User: The target is an N-acetyltransferase from Gulosibacter.

Target sequence: MTQANASDTTPAEYSYSKDPGNNRYVVHYDDEIVGFASYRELADGVHFDHTVVDQAHQGTGVASKLVRFALDDFERTSKLALIPDCSYVDAWLKRHPDYQHLTEARA

Starting nanobody, numbered sequentially along the chain: EVQLVESGGGVVQPGGSLRLSCVASRIDISNNMMAWYRQTPGNQRDWLATILDPRFTYYADSVKGRFTVSRDNAKNTVYLQMNSLRPEDTALYYCRDKFSNYWGQGTLVTVSS

Folding the sequences together gives this model.
Amino acid sequence: MTQANASDTTPAEYSYSKDPGNNRYVVHYDDEIVGFASYRELADGVHFDHTVVDQAHQGTGVASKLVRFALDDFERTSKLALIPDCSYVDAWLKRHPDYQHLTEARA
Amino acid sequence: EVQLVESGGGVVQPGGSLRLSCVASRIDISNNMMAWYRQTPGNQRDWLATILDPRFTYYADSVKGRFTVSRDNAKNTVYLQMNSLRPEDTALYYCRDKFSNYWGQGTLVTVSS
């Protein structure tokens, strides 16, 4: 991430939010949706099954930030186990041990 | 060769409607993240709408309520229904597969009285 001078206009930025009506967390670049992490609630937990980022925005760290946003929200809003069906989320959890407790249901 | 081909553009009066189609060949766009953009001369392409699967759609504020994106996976086709058209909607309209980053050639829409 390049730190801009104080006088520079910040270029278009990524914003992260939850779209619960569609069971996904989303990332926008300005007003355009450019990625999502989808989930499904099942009897055994919440399955994070897809993480997709627009090809033009790959390699910018946006997928990792989207997953962090999603799992931070998941920790606050669910006591169910996180089930990382998506290989990206599974690998992400291995790189972030402080999130691994989410894979077990919480009292 | 992979192609996305837009069609359905034309000349329409303000308040009119058009339906654009984007047909893919040699690439399966079923359930891909597909989007529509438009471009006027000398400007960057403006994002309009994205469809992720048949029911998940997102729109730019400038077209929300007037434009509807949809798809028919059996025909490997994405549509843009444009209602209540305005002169500022005059542009070259493109579809794009956001997964593979392929673009169509564009179809011209002209809204004039």
């Amino acid at each position: 991430m390049t730190q801009a001078n104080a006088s520079d206009t910040t270029p278009a930025e990524y914003s992260y939010s939850k779209d619960p009506g569609n069971n996904r967390y989303v990332v926008h670049y300005d007003d355009e949706i450019v990625g999502f992490a989808s989930y499904r609630e099942l009897a055994d937990g919440v399955h994070f099954d897809h993480t997709v980022v627009d090809q033009a925005h790959q390699g910018t760290g946006v997928a990792s930030k989207l997953v962090r946003f999603a799992l931070d929200d998941f920790e606050r809003t669910s006591k169910l186990a996180l089930i990382p069906d998506c290989s990206y989320v599974d690998a992400w959890l291995k790189r972030h041990p402080d999130y691994q407790h989410l894979t077990e249901a919480r009292a | 060769e992979v192609q996305l081909v837009e069609s359905g553009g034309g000349v329409v009066q303000p308040g009119g409607s058009l339906r654009l189609s984007c047909v893919a060949s040699r690439i399966d766009i079923s359930n891909n993240m597909m989007a529509w953009y438009r471009q006027t001369p000398g400007n960057q392409r403006d994002w309009l709408a994205t469809i992720l699967d048949p029911r998940f759609t997102y729109y730019a504020d400038s077209v929300k309520g007037r434009f509807t994106v949809s798809r028919d996976n059996a025909k490997n086709t994405v549509y843009l229904q444009m209602n209540s058209l305005r002169p500022e909607d005059t542009a070259l309209y493109y579809c794009r597969d956001k997964f593979s980053n392929y673009w169509g050639q564009g179809t011209l829409v002209t809204v004039s009285s």

Model: All structures and changes in binding discussed here are computed, not measured.

User: True or false: relative to the starting design, L52F/R55N is predicted to favor binding.

Model: True, and this becomes the reference. Both positions are in the binder's CDR2. Leu52 lies against the target's Arg24 and Phe36, whereas Phe52 keeps only Phe36. Arg55 has no lasting contact, but Asn55 hydrogen-bonds through its backbone to target Arg24. The binder's Phe56 also leaves target Asn22 and gains Ile33 and Phe36. Closer aromatic packing or less positive charge near Arg24 may help, but neither change is tested alone.

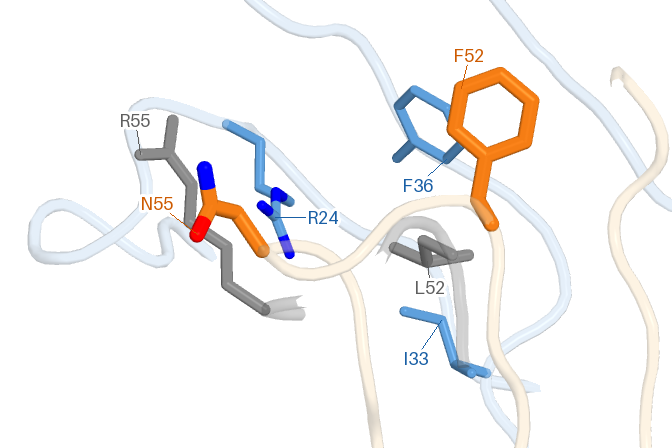
L52F/R55N near target Arg24, Ile33 and Phe36, with old side chains gray, new ones orange and target residues blue. In every panel, a dashed line is a polar contact in that particular model; the text counts only contacts that most of the models share.

User: True or false: the F56Y/R96Y variant is expected to outperform the reference.

Model: False, it is expected to underperform badly, with no reliable binding pose. In the reference, CDR2's Phe56 rests on the target's Arg24, Ile33 and Phe36, and CDR3's Arg96 forms a salt bridge with target Asp54. Adding a hydroxyl at a largely oily patch could be costly, as could removing the charge.

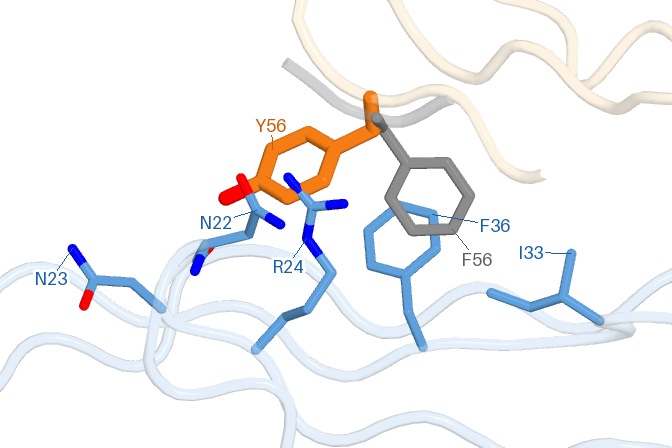
F56Y overlaid on the reference pose, near target Asn22, Arg24, Ile33 and Phe36.

User: Any predicted binding benefit from Y58N?

Model: None, it is a liability. Tyr58 in CDR2 hydrogen-bonds to the target's Asp19 and lies against Ile33. The shorter Asn58 still meets Ile33, but swaps Asp19 for hydrogen bonds to the backbone of target Asp31 and Ile33. Elsewhere, binder Asp53 gains a salt bridge to target Arg24, while binder Tyr37 and Thr50 lose their packing against Glu32 and Ile33. The new contacts apparently cannot replace the tyrosine's reach and bulk.

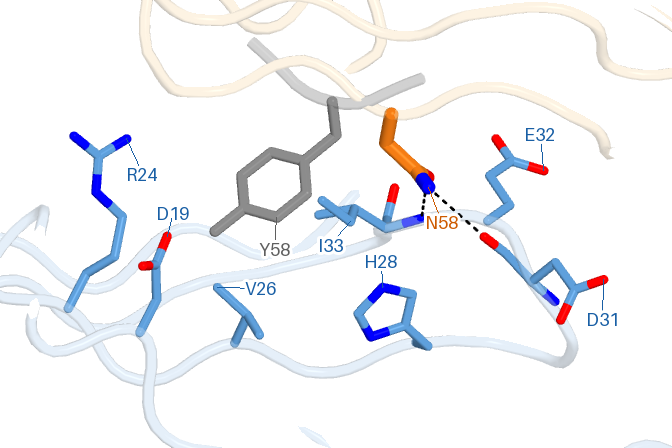
Y58N among target Asp19, Arg24, Asp31 and Ile33.

User: Does the T50R/F99D variant retain less predicted affinity than the reference?

Model: Yes, far less, and no dependable complex emerges. Thr50 in CDR2 sits against the target's Ile33, while Phe99 in CDR3 only grazes target Gln55. A long, charged arginine may fit poorly against Ile33, and an aspartate may be unwelcome near the target's acidic residues. Their effects cannot be separated.

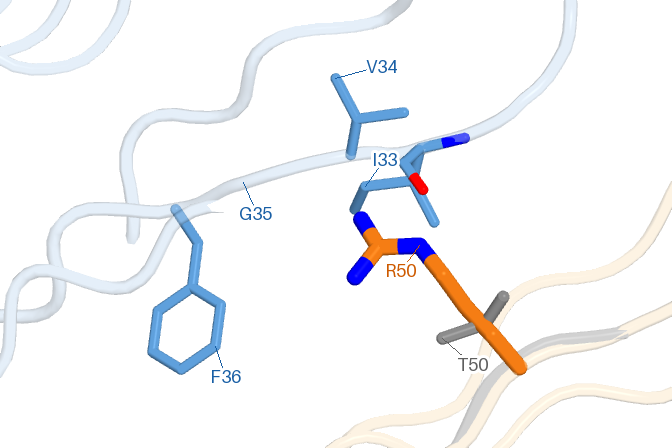
T50R overlaid on the reference pose, beside target Ile33, Val34, Gly35 and Phe36.

User: Describe the predicted binding consequence of T57R.

Model: Improvement. T57R joins the reference. Thr57 in CDR2 just brushes the target's Arg24, and Arg57 has no persistent contact, so the contacts do not explain the gain.

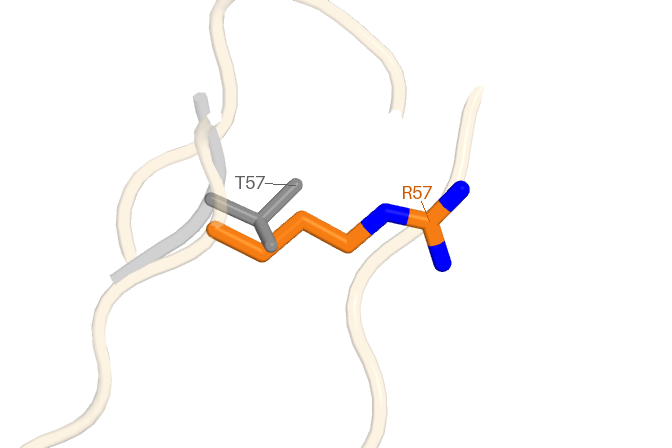
T57R, with no target residue close enough to be drawn.

User: True or false: relative to the reference, K98S would favor binding in the model.

Model: False; it would strongly disfavor binding, leaving no trustworthy pose. Lys98 in CDR3 forms salt bridges with the target's Glu32 and Asp54, lies along Asp54 and hydrogen-bonds to the backbone of Ile33. Its own backbone pairs with that of target Gln55. Serine has neither the length nor the charge to span those acids, which suggests that this lysine anchors the interface.

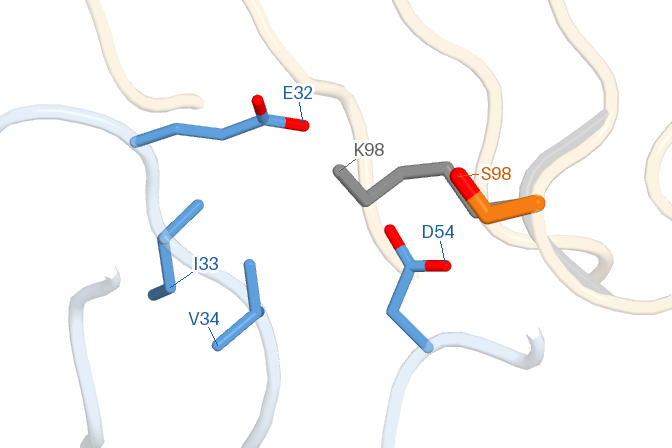
K98S overlaid on the reference pose, near target Glu32, Ile33 and Asp54.

User: True or false: the F56M variant is predicted to outperform the reference.

Model: False, it is predicted to underperform. The binder's Met56 meets the same target residues as Phe56: Arg24, Ile33 and Phe36. The contacts alone do not explain the drop, though a flat, rigid ring may fit this surface better than a flexible chain.

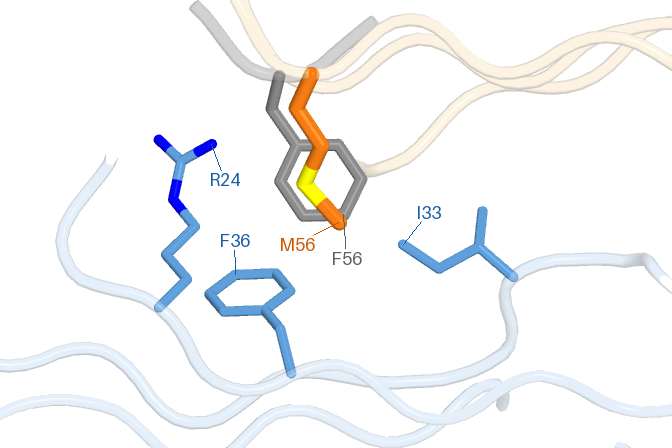
F56M against target Arg24, Ile33 and Phe36.

User: Any computed binding benefit from N32H?

Model: Yes, a predicted benefit, and the change is carried forward. Neither Asn32 nor His32, in CDR1, holds a contact with the target. The neighboring binder residue Met33, however, now also leans on target Asp54, so the histidine may act indirectly by adjusting the loop.

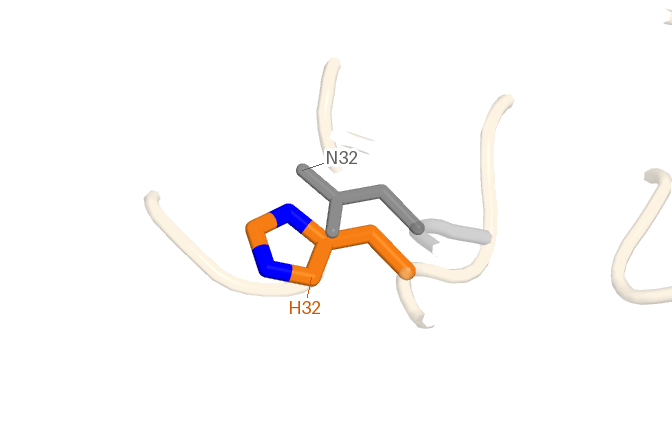
N32H, with no target residue near enough to show.

User: Does the F52Y/K98P variant retain less modelled affinity than the reference?

Model: Yes, much less, and it cannot be placed reliably on the target. Tyr52 adds a hydroxyl to the binder ring that meets target Phe36. Pro98 removes the charge that pairs with target Glu32 and Asp54, along with a backbone NH. Since losing Lys98 alone is already so damaging, this says little about Tyr52.

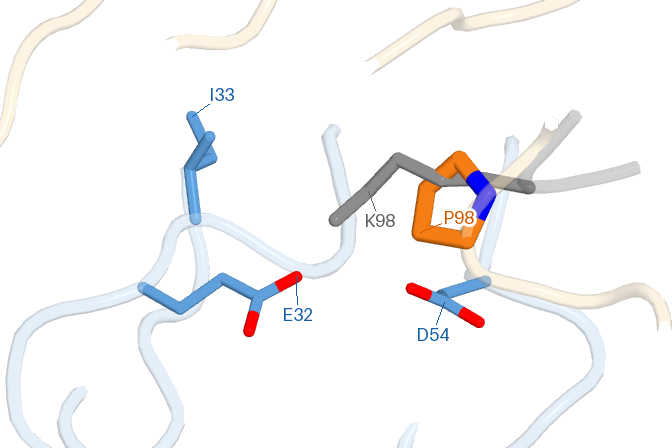
K98P overlaid on the reference pose, near target Glu32, Ile33 and Asp54.

User: What is the predicted binding consequence of N55T?

Model: None. The two rank about equally, and the reference keeps Asn55. The binder's Thr55 preserves the backbone hydrogen bond to target Arg24 and adds another bond to that residue, with no evident gain. Either small polar side chain seems to suit this spot.

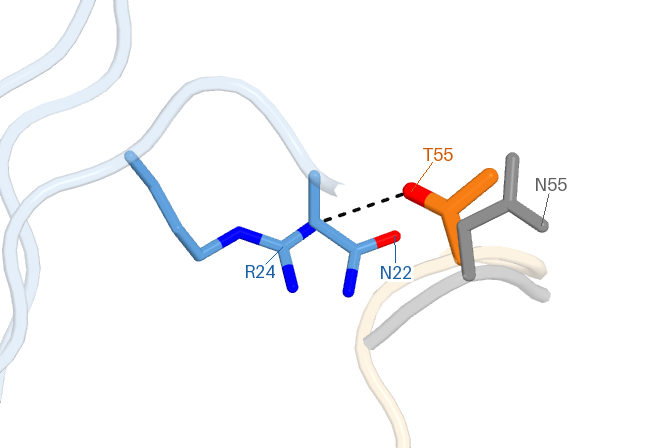
N55T beside target Asn22 and Arg24.

User: True or false: relative to the reference, Y58E/F99S is expected to favor binding.

Model: False; it is expected to disfavor binding sharply. In the current reference, binder Tyr58 hydrogen-bonds to both target Asp19 and Arg24. Glu58 gives these up for contacts with target His28 and the backbone of Ile33, while still lying against Ile33. The binder's Ser99 only skims target Val52 and Gln55. Hydrogen bonds from binder Asn55 to Arg24 and from binder Asn101 to Gln55 also vanish. Losing Tyr58 is a plausible cause, as with Y58N, but Ser99 may contribute.

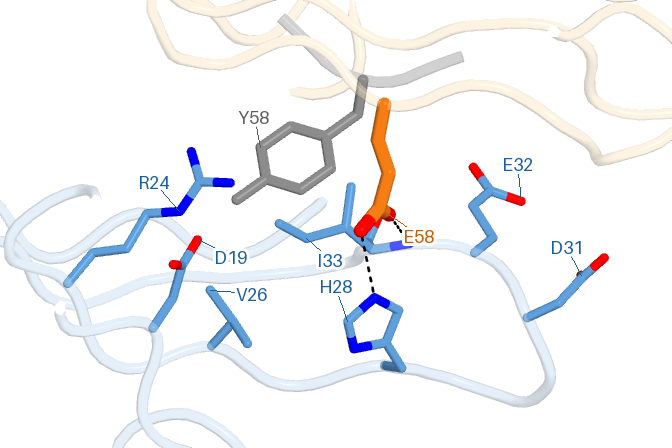
Y58E among target Asp19, Arg24, His28 and Ile33.

User: True or false: the F52I/F56Y variant would outperform the reference in predicted binding.

Model: False, it would fall far behind. The binder's Ile52 keeps target Phe36 and adds Ile33, but Tyr56 leaves both and lies against Asn22 and Arg24. Binder Asn55 and Tyr58 lose their hydrogen bonds to Arg24. The hydroxyl may draw the ring toward more polar surroundings. Both variants containing Tyr56 fare poorly, though each carries another change.

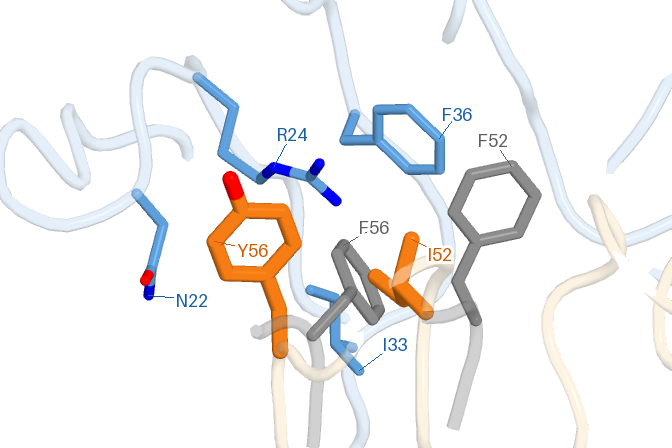
F52I/F56Y near target Asn22, Arg24, Ile33 and Phe36.

User: Any expected binding benefit from Y58T/R96K?

Model: None. It is a severe liability, with no credible pose. The binder's Thr58 is probably too short to reach target Asp19 and Arg24. Lys96 keeps the positive charge but may not reproduce arginine's pairing with target Asp54. Either or both could be responsible.

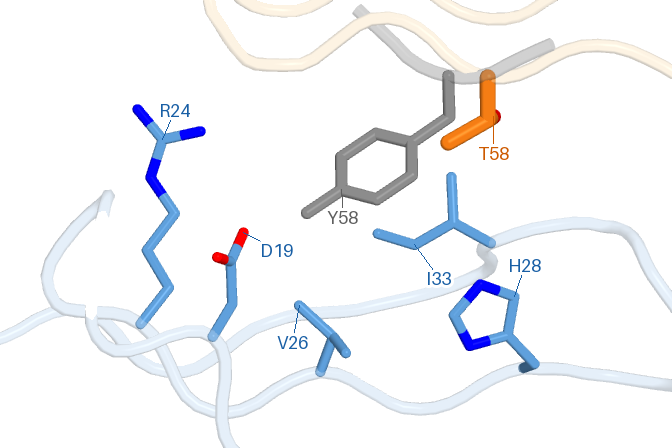
Y58T near target Asp19, Arg24, His28 and Ile33.

User: Does the T50I/F52L variant retain less computed affinity than the reference?

Model: Yes, far less, and its placement is uncertain. Ile50 replaces the binder threonine against target Ile33 with a larger, wholly nonpolar group, while Leu52 removes the ring against target Phe36. The starting design docks with Leu52, which casts suspicion on Ile50, although other positions now differ too.

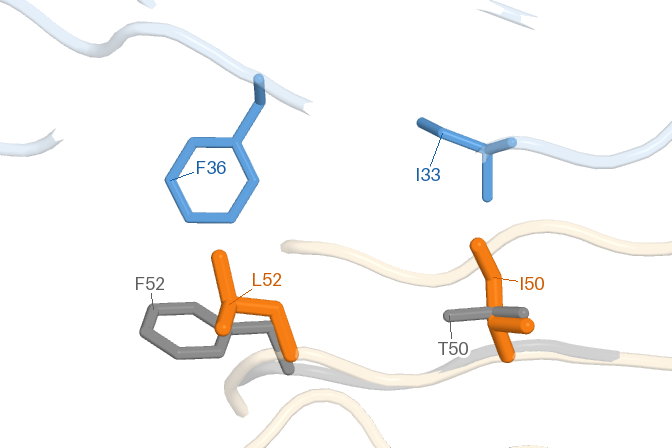
T50I/F52L overlaid on the reference pose, beside target Ile33 and Phe36.

User: Give the predicted binding consequence of N55W.

Model: Decline. The binder's Trp55 keeps the backbone hydrogen bond to target Arg24, but its large ring finds no partner. That bond survives with asparagine, threonine and tryptophan alike, so the cost may come from unused hydrophobic bulk at a polar edge.

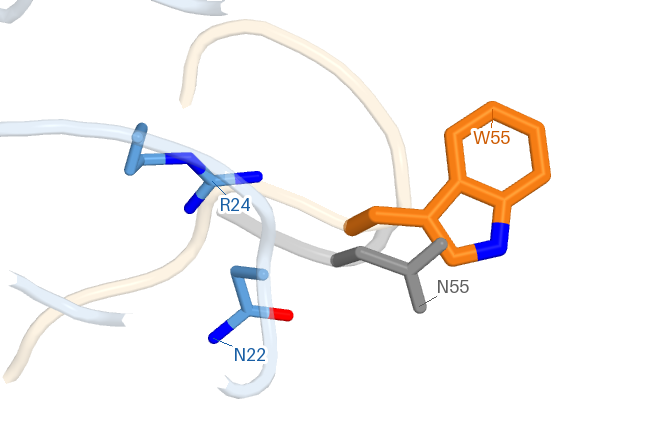
N55W beside target Asn22 and Arg24.

User: True or false: relative to the reference, R96F/N101L is predicted to favor binding.

Model: False; it is predicted to disfavor binding heavily. Both changes are in CDR3. Phe96 loses arginine's salt bridge to target Asp54 and gains no stable contact. Asn101 hydrogen-bonds to target Gln55 and rests against it, whereas Leu101 merely grazes Gln55 and Ala56. Binder Met33 also loses Asp54. This polar target loop seems poorly served by oily side chains, though the share of each change is unknown.

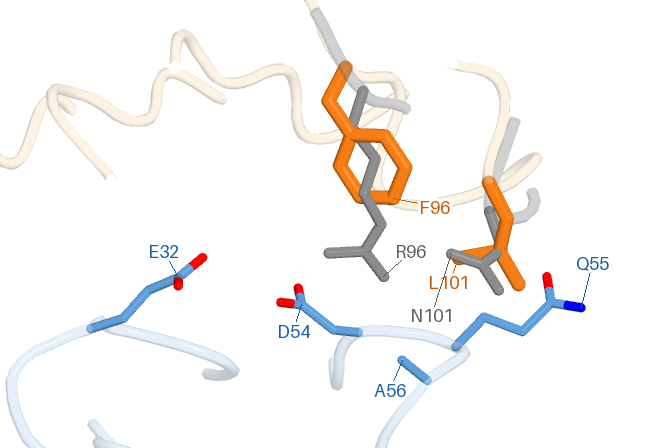
R96F/N101L near target Glu32, Asp54, Gln55 and Ala56.

User: Which design is best overall, and what does this target want from a binder?

Model: The best carries N32H/L52F/R55N/T57R. It is predicted to bind far better than the starting design, with a confidently modelled interface.

Final sequence: EVQLVESGGGVVQPGGSLRLSCVASRIDISNHMMAWYRQTPGNQRDWLATIFDPNFRYYADSVKGRFTVSRDNAKNTVYLQMNSLRPEDTALYYCRDKFSNYWGQGTLVTVSS

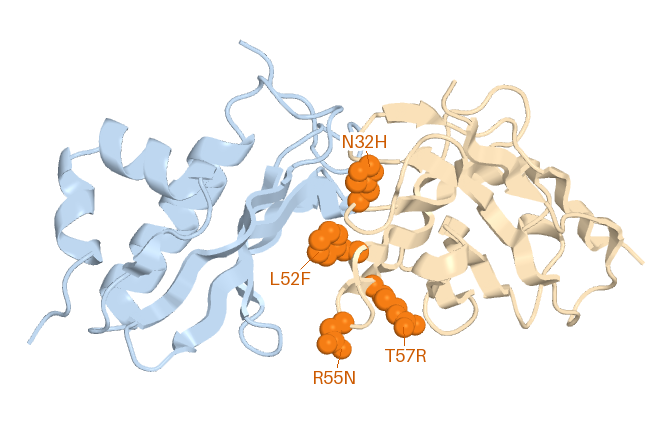
The whole final complex, with the target pale blue, the binder pale orange and side chains that differ from the start as orange spheres.

The predictions favor positive charge facing the target's Glu32 and Asp54. The binder's Lys98 has the clearest support, while Arg96 is only ever replaced alongside another change. Next to them, the polar Asn101 suits target Gln55.

Over the target's Ile33 and Phe36, they favor the binder's Phe52 and Phe56 beside a compact Thr50, with Tyr58 reaching to target Asp19 and Arg24. Binder position 55 does best with a small polar residue, and His32 and Arg57 help without lasting contacts of their own. The binder's Met33, against target Phe36, Val52 and Asp54, and its framework residues Tyr37 and Trp47, around target Asp31 and Glu32, complete the interface but are never varied.

The predictions argue against removing Lys98, shortening Tyr58, or placing methionine at 56 or tryptophan at 55. More tentatively, because the evidence comes from paired changes, they discourage tyrosine at 56, larger residues at 50, and replacing Arg96, Phe99 or Asn101.